# Side-chain swaps in a minibinder against ubiquitin conjugating enzyme E2 A

The target was ubiquitin conjugating enzyme E2 A.

Target sequence: MLQLETVQPRTRVGIERTFKLTIEFTEEYPNKPPTVRFVSKMFHPNVYADGSICLDILQNRWSPTYDVSSILTSIQSLLDEPNPNSPANSQAAQLYQENKREYEKRVSAIVEQSWRDC

Starting binder sequence: QKYEVLEELREITRELRENKMRAKMTIELQINPDGSLVIKVEIEISDKDKDDGSWKKRVFTIYILPKR

Predicted complex (target, then binder):
């Protein structure tokens, strides 16, 4: 499954992707997780349409020992390896499981849109 | 050094924890073609010294190079 992404060089060397997200802390932090939301448009199985993220460490697996660095690392891992058991975007989740080529095409289109919308 | 930039993020998190402050962190993640990651962070923290709802603003950049 990952061979195409790891072996095949990207056709556009120099392509950059920028994600923008917000993290909101309340006085209950670190006893409760902060609220994390993508501002950038995302097409990802675990990201809701409003930008919120279906990620266990932001929900029932939160630990007061986690910091922002832990959160960002987990989000980066989630972006690279979607969790099929936490679908937040059913179209993205279905494509990821059933048609990886179309999934990657849709992700690339979103990336190119973010480039052009600068 | 990239490790020192990450430690600054941890220090800010520690300040939030110790002072029970409200904060809004806006993070821009830039993935470069070489796989390196740039994190630009803007933080608005409630200013406890001013009880008028004002916010302190800090901006810093975290640069992370994937090495292998």
């Amino acid at each position: 499954m990952l061979q195409l992404e790891t072996v095949q060089p990207r056709t556009r060397v120099g392509i950059e992707r920028t994600f923008k997200l917000t993290i909101e802390f309340t006085e209950e932090y670190p006893n409760k997780p902060p609220t994390v939301r993508f501002v950038s448009k995302m097409f990802h199985p675990n990201v809701y349409a409003d930008g919120s993220i279906c990620l266990d460490i932001l929900q029932n697996r939160w630990s007061p020992t986690y910091d922002v660095s832990s959160i960002l690392t987990s989000i980066q891992s989630l972006l690279d390896e979607p969790n099929p058991n936490s679908p937040a975007n059913s179209q993205a989740a279905q494509l990821y499981q059933e048609n990886k080529r179309e999934y990657e095409k849709r992700v690339s289109a979103i990336v190119e849109q973010s480039w052009r919308d600068c | 050094q990239k490790y020192e930039v990450l430690e600054e993020l941890r220090e800010i998190t520690r300040e939030l924890r110790e002072n029970k402050m409200r904060a809004k962190m806006t993070i821009e993640l830039q993935i470069n073609p070489d796989g390196s990651l740039v994190i630009k962070v803007e933080i608005e923290i409630s200013d406890k010294d001013k009880d008028d709802g004002s916010w302190k603003k800090r901006v810093f950049t975290i640069y992370i190079l994937p090495k292998r």

All structures and effects on binding were computed, so they are plausible estimates rather than measurements.

## Trial 1: leucine 16 to valine, isoleucine 27 to valine, glutamate 28 to histidine, leucine 37 to phenylalanine

These swaps gave a poorer predicted binder than the starting design, which remained the template, meaning the best design so far. Binder Leu16 had rested against target Phe25 and Tyr29, whereas valine only grazed Phe25. Binder Val27 kept its backbone hydrogen bond to target Leu21 but lost contact with target Ile23. The binder's position 28 shifted from target Thr18 to Lys20, and its position 37 traded a faint contact with target Gln76 for one with Leu4. Shortening two hydrophobic side chains probably loosened the fit, although neither swap was tested alone.

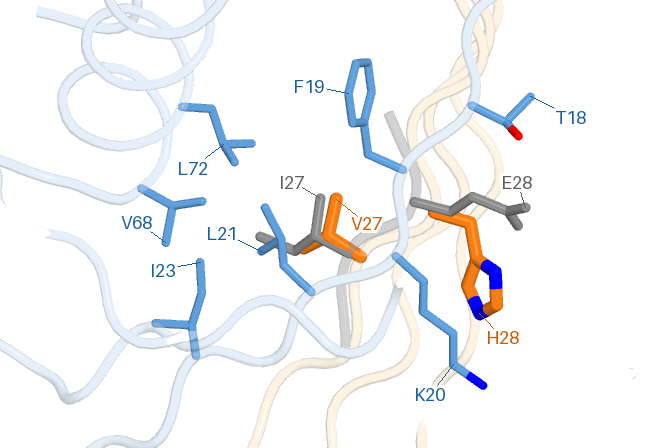
Isoleucine 27 to valine and glutamate 28 to histidine, with old side chains gray, new ones orange, and target residues, including Thr18, Lys20 and Ile23, blue. Here and below, any dashes link polar atoms that lie close in one sampled model; the text goes by what most predictions agree on, which may be fewer bonds.

## Trial 2: alanine 23 to threonine, lysine 24 to glutamate, glutamine 30 to histidine, isoleucine 39 to lysine

The variant came out behind in the prediction. Binder Lys24 had lain against target Thr22 and Glu24, so glutamate there brought two negative charges together, a likely penalty. Binder position 30 also lost its hydrogen bond to target Glu16, which the new Lys39 only brushed. Binder Thr23 preserved alanine's contacts with target Phe25.

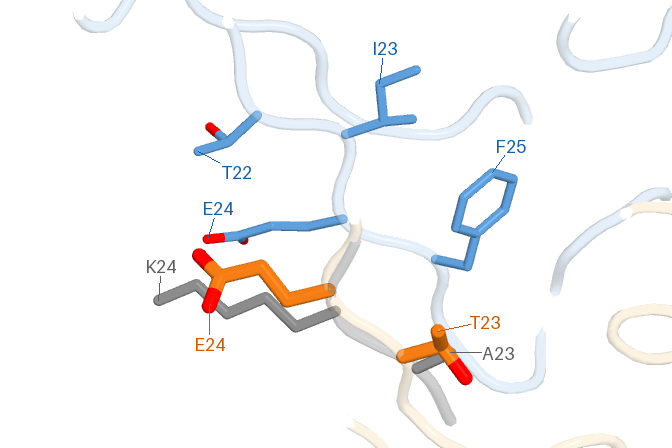
Alanine 23 to threonine and lysine 24 to glutamate, beside target Thr22, Glu24 and Phe25.

## Trial 3: arginine 17 to proline, lysine 20 to threonine

This pair was expected to hurt badly, and no reliable complex emerged. In the template, binder Arg17 touched target Pro30, while binder Lys20 skimmed target Glu27. Position 17 lay in the binder's helix, which proline may have disrupted because it lacks the amide hydrogen needed for helical hydrogen bonding.

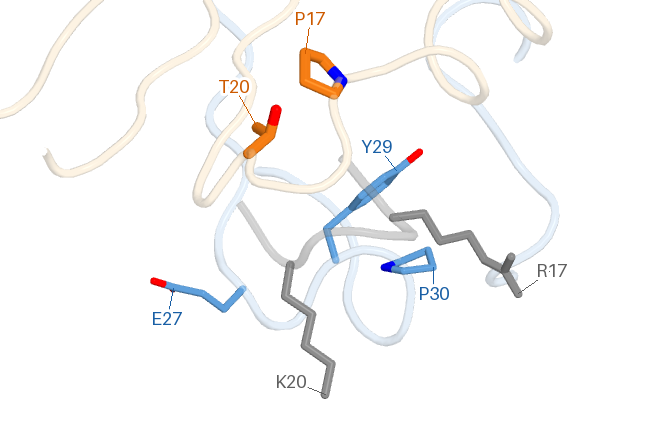
Arginine 17 to proline and lysine 20 to threonine, overlaid on the template's pose near target Glu27, Tyr29 and Pro30.

## Trial 4: methionine 21 to glutamine, glutamate 28 to phenylalanine

The result was about level by the score, so the template stayed. Binder Phe28 leaned on target Lys20 instead of Thr18, and binder Gln21, in a loop, lost a marginal contact with target Glu27. Exchanging an acid for an aromatic ring with so little net effect suggested that position 28 was permissive.

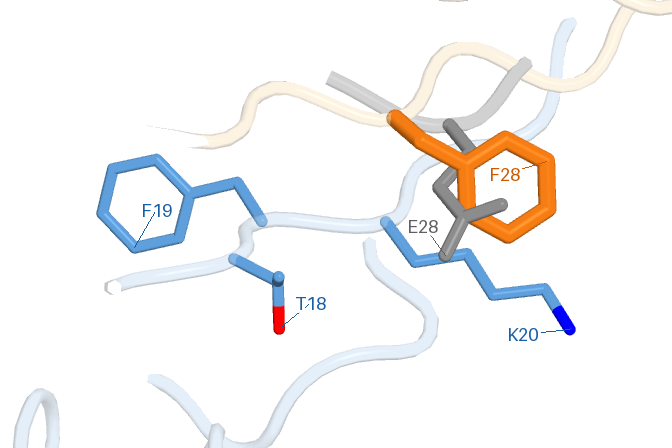
Glutamate 28 to phenylalanine, beside target Thr18, Phe19 and Lys20.

## Trial 5: leucine 9 to alanine, leucine 16 to lysine, glutamate 28 to glutamine, glutamine 30 to leucine

A far poorer predicted binder resulted, with no dependable placement on the target. The binder's helix had covered target Val68 with Leu9, and target Phe25 and Tyr29 with Leu16. Shrinking one leucine and replacing the other with a charge plausibly spoiled that hydrophobic cover. Leucine at binder position 30 also could not reproduce glutamine's hydrogen bond to target Glu16.

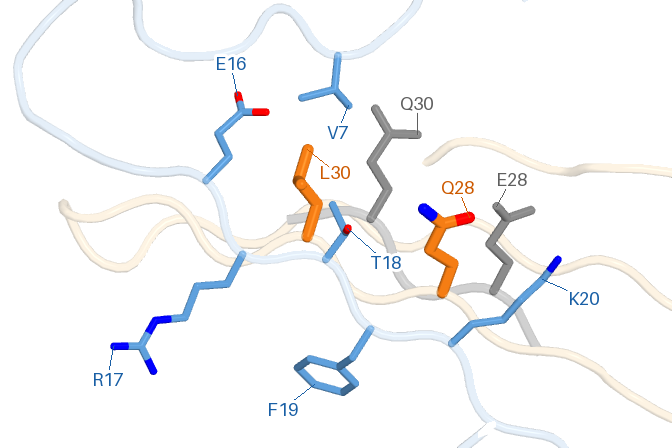
Glutamine 30 to leucine and glutamate 28 to glutamine, near target Glu16, Thr18 and Lys20.

## Trial 6: alanine 23 to arginine, isoleucine 27 to methionine, leucine 29 to alanine, isoleucine 39 to phenylalanine

This design was far inferior by the score, and its docking was uncertain. Binder Ala23, Ile27 and Leu29, all on the first strand, had made backbone hydrogen bonds and packing contacts with target Phe25, Leu21 and Phe19, respectively. Alternate residues of a strand point the same way, so these swaps remodelled a single face. Alanine may have left a cavity beside target Phe19, while arginine may have crowded target Phe25.

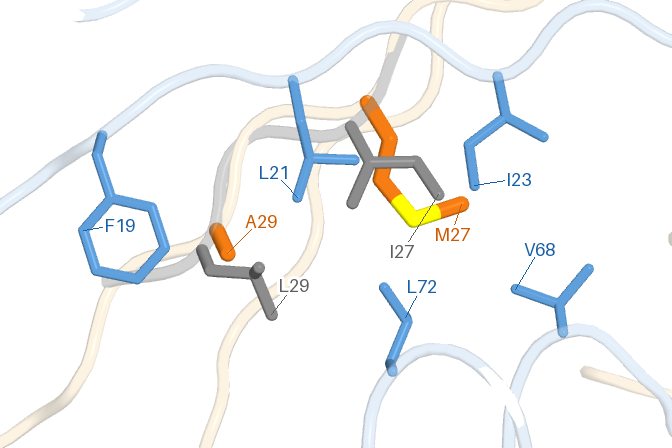
Isoleucine 27 to methionine and leucine 29 to alanine, near target Phe19, Leu21 and Leu72.

## Trial 7: leucine 16 to lysine, alanine 23 to isoleucine, methionine 25 to glutamate, glutamate 28 to glutamine

The variant was expected to be a much weaker binder and could not be placed reliably. Binder Met25 had nestled among target Ile23, Phe25 and Val68, with binder Leu16 also covering that phenylalanine. Burying charges is costly because they must shed water, so glutamate and lysine probably suited this greasy patch poorly.

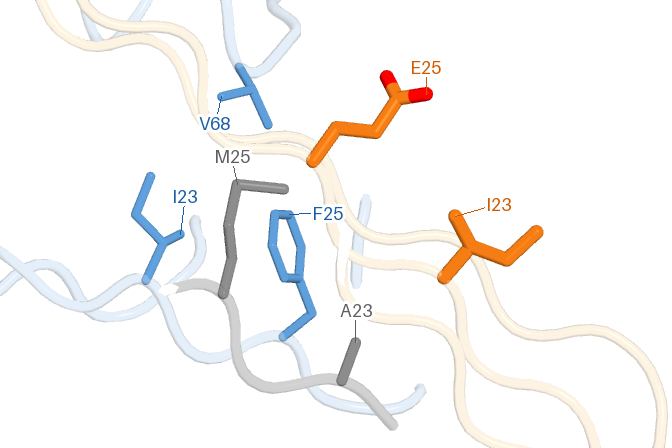
Methionine 25 to glutamate and alanine 23 to isoleucine, overlaid on the template's pose beside target Ile23, Phe25 and Val68.

## Trial 8: lysine 24 to arginine, leucine 29 to isoleucine, aspartate 47 to glutamate, serine 54 to glutamate

The prediction hardly moved, and the swaps were not kept. Binder Arg24 formed a salt bridge with target Glu24 but gave up lysine's contact with target Thr22. Binder Ile29 engaged target Phe19 as leucine had, while binder positions 47 and 54 stayed off the interface. These conservative changes appeared to be tolerated.

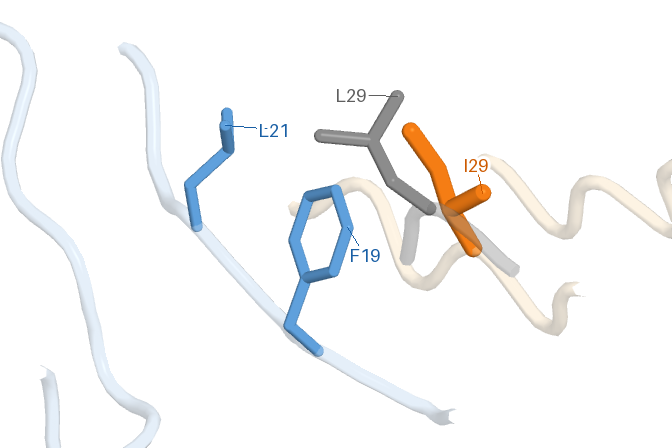
Leucine 29 to isoleucine, beside target Phe19 and Leu21.

## Trial 9: methionine 25 to threonine, glutamate 28 to phenylalanine, glutamine 30 to proline, isoleucine 31 to valine

This combination came out far behind in the prediction, without a trustworthy complex. Threonine was probably too short and polar to replace binder Met25 against target Ile23, Phe25 and Val68. Proline may also have distorted the strand between binder positions 29 and 31, whose backbones had paired with target Phe19 and Arg17.

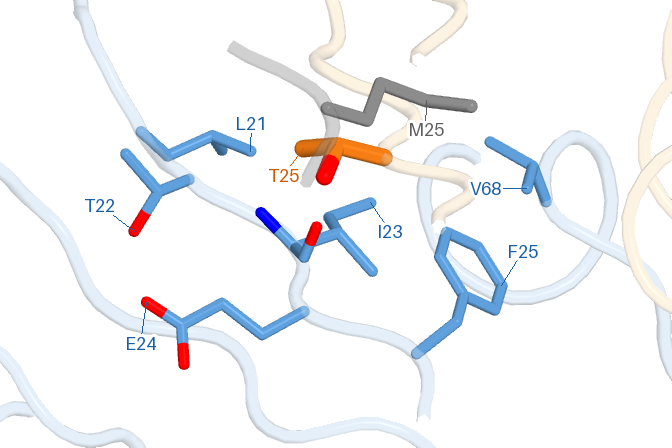
Methionine 25 to threonine, overlaid on the template's pose near target Ile23, Phe25 and Val68.

## Trial 10: leucine 29 to isoleucine, glutamine 30 to aspartate, proline 33 to methionine, valine 59 to phenylalanine

Together these made a better predicted binder, which became the template. In a binder loop, Met33 retained proline's contacts with target Gly14 and Glu16 and added Ile15. Binder Asp30 hydrogen-bonded to target Thr18, where glutamine had reached Glu16. Binder Ile29 kept the backbone bond to target Phe19 with less packing, and binder Phe59 made no lasting contact.

Elsewhere, binder Met21 gained a backbone bond to target Glu27, and binder Lys24 a salt bridge to target Glu24. Closer engagement at both ends of the strand may explain the gain, but no single swap could be credited.

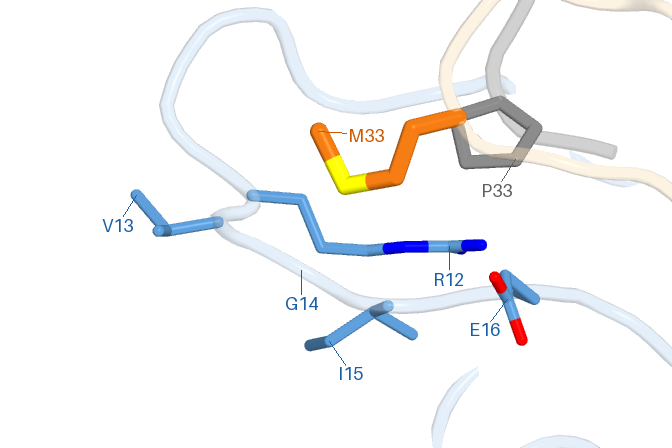
Proline 33 to methionine, beside target Gly14, Ile15 and Glu16.

## Trial 11: valine 5 to alanine, proline 66 to leucine

The pair was superior by the score and was carried forward. Neither binder position touched the target consistently before or after, so contacts did not explain the result. An effect on the binder's own fold was possible, since alanine generally suits a helix better than valine, and leucine suits a strand better than proline.

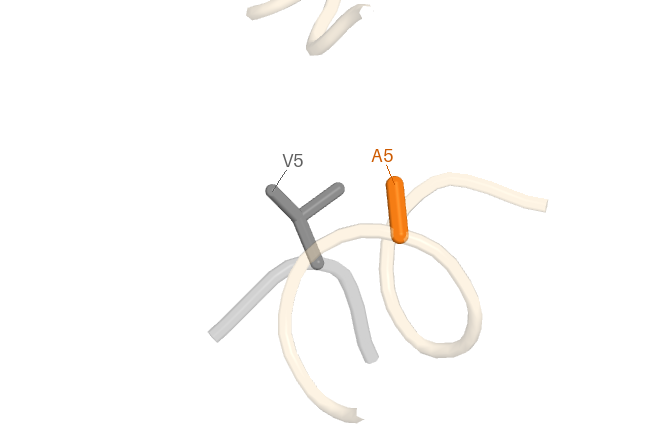
Valine 5 to alanine, with the old binder overlaid on the new pose and no target residue close enough to draw.

## Trial 12: glutamate 8 to arginine, isoleucine 62 to leucine

These swaps were expected neither to help nor to hurt, and the template stood. Binder position 8, in the helix, and position 62, in the third strand, remained off the interface, which may be why even a charge reversal mattered little.

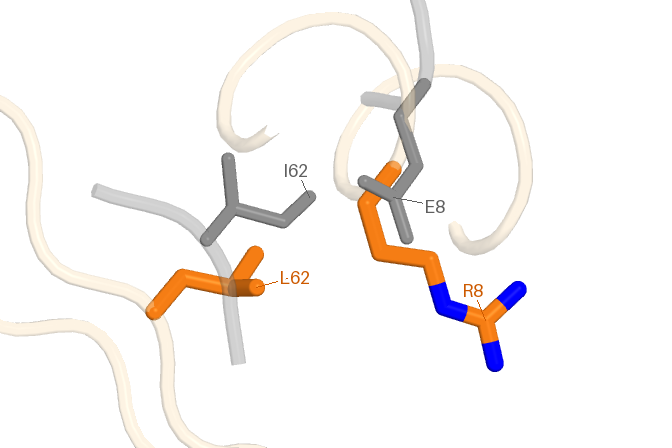
Isoleucine 62 to leucine and glutamate 8 to arginine, with no target residue near enough to show.

## Trial 13: leucine 16 to threonine, lysine 20 to valine, alanine 23 to glutamate, isoleucine 29 to tyrosine

The design was a much poorer predicted binder, and its position on the target was unresolved. Binder Leu16 and Ala23 had both met target Phe25, an unpromising neighbour for polar threonine and charged glutamate. Tyrosine may also have been too bulky where binder Ile29 had adjoined target Phe19.

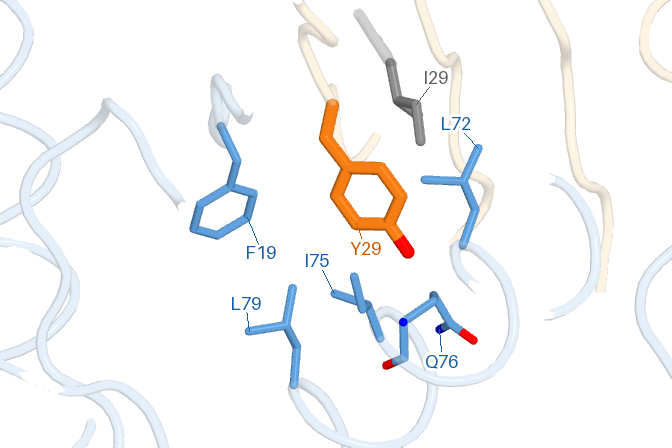
Isoleucine 29 to tyrosine, near target Phe19, Leu72 and Gln76.

## Trial 14: lysine 20 to asparagine, arginine 22 to glutamate, methionine 25 to phenylalanine, aspartate 30 to valine

This set was expected to hurt and was dropped. Binder Arg22 had formed a salt bridge with target Glu27, whereas glutamate put a like charge beside it, probably causing repulsion. Binder Phe25 kept contact with target Phe25 and Val68 but lost Ile23. Hydrogen bonds also disappeared between binder position 30 and target Thr18, and between binder Met21 and target Glu27. New bonds from binder Asn20 to the backbone of target Glu27 and Tyr29 evidently did not compensate.

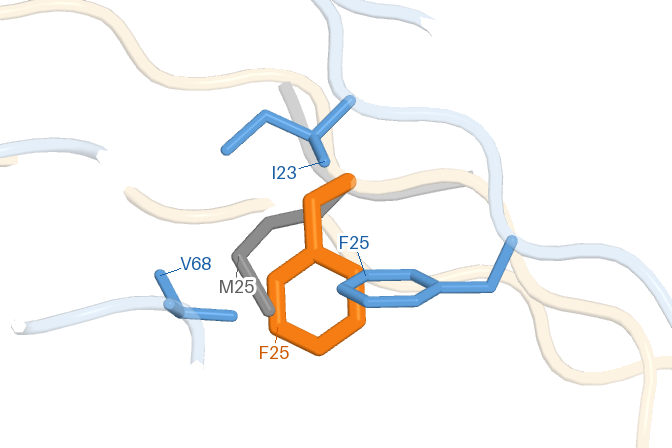
Methionine 25 to phenylalanine, beside target Ile23, Phe25 and Val68.

## Trial 15: lysine 20 to arginine, isoleucine 27 to leucine, leucine 37 to phenylalanine, valine 38 to aspartate

The variant came out ahead in the prediction and became the template. Binder Phe37 settled against target Phe19 and Gln76, where leucine had made no lasting contact. Binder Leu27 preserved the contacts with target Leu21, Ile23 and Leu72, binder Arg20 stayed against target Glu27, and binder Asp38 remained off the interface. Binder Leu66 now reached target Leu72, although some contacts were lost, including that of binder Met25 with target Ile23.

Broader hydrophobic coverage was a plausible cause. Yet the same phenylalanine had only grazed the target in trial 1, so any benefit probably depended on its neighbours.

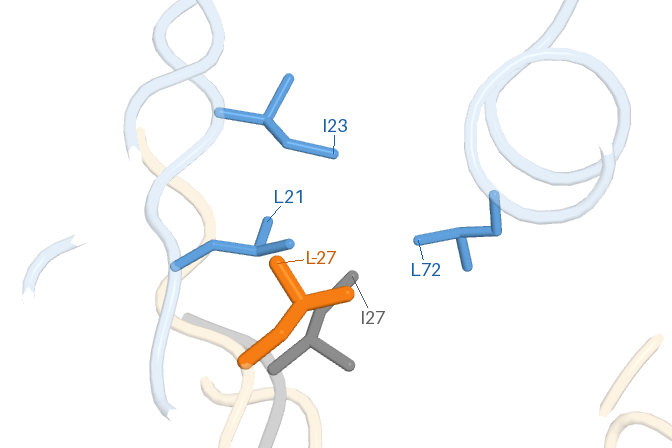
Isoleucine 27 to leucine, beside target Leu21, Ile23 and Leu72.

## Trial 16: methionine 33 to lysine, tyrosine 63 to asparagine

A comparable predicted binder resulted, leaving the template unchanged. Binder Lys33 lay along target Gly14 and Glu16 as methionine had, and added a backbone bond to that glycine. Lysine's long hydrocarbon stem may have stood in for methionine. Binder position 63 had no persistent target contact in either form.

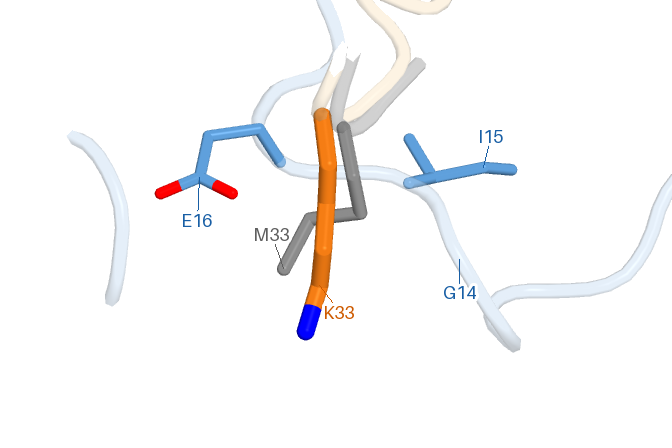
Methionine 33 to lysine, beside target Gly14, Ile15 and Glu16.

## Trial 17: leucine 9 to methionine, leucine 16 to aspartate, phenylalanine 37 to tyrosine, isoleucine 39 to valine

This design was expected to be a far weaker binder, and no convincing complex was found. Aspartate placed a charge where binder Leu16 had covered target Phe25 and Tyr29, a likely liability. Tyrosine added a hydroxyl to the ring that had met target Phe19 and Gln76, but its effect could not be separated from the others.

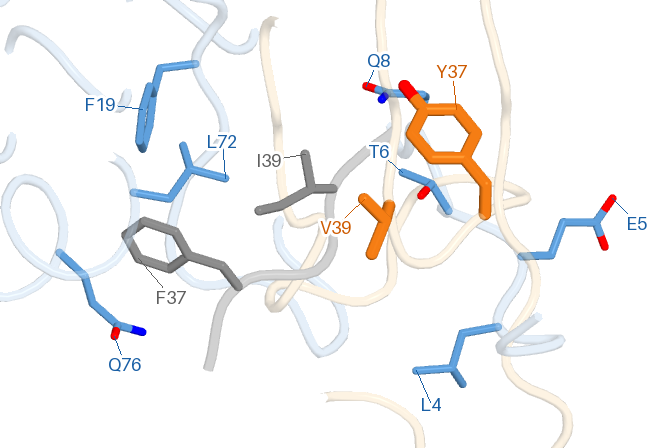
Phenylalanine 37 to tyrosine and isoleucine 39 to valine, overlaid on the template's pose near target Phe19, Leu72 and Gln76.

## The resulting design and the target's preferences

The best design came from trial 15 and also carried the swaps of trials 10 and 11. It was a far better predicted binder than the start, with a confidently modelled interface.

Final binder sequence: QKYEALEELREITRELRENRMRAKMTLEIDINMDGSFDIKVEIEISDKDKDDGSWKKRFFTIYILLKR

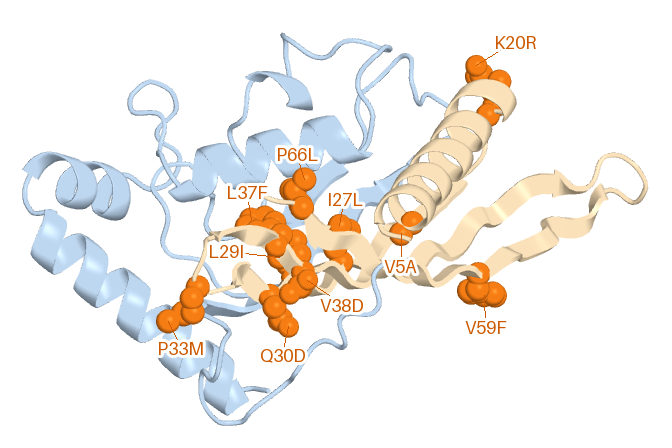
The whole final complex, with the target pale blue, the binder pale orange, and side chains that differ from the start as orange spheres.

The predictions favored a binder strand paired backbone to backbone with target residues 16 to 25. Its packing face was nonpolar, with small Ala23 followed by Met25, Leu27, Ile29 and Ile31, together covering target Phe19, Leu21, Ile23, Phe25, Val68 and Leu72. Binder Leu9, Leu16, Phe37 and Leu66 extended this cover. Every variant that replaced Leu16 or Met25 fell behind, although always alongside other swaps.

Around that core, the favored design matched charges: binder Arg22, Lys24, Glu28 and Arg68 met target Glu27, Glu24, Lys20 and Asp80, respectively. Binder Arg17 hydrogen-bonded to the backbone of target Pro64 and Tyr66, and binder Asp30 bonded to target Thr18. Binder position 28 appeared tolerant, and position 33 accepted methionine or lysine.

The predictions disfavored combinations that shortened the core side chains or made them charged, put proline within the helix or the pairing strand, or set acids at binder positions 22 or 24 opposite the target's glutamates.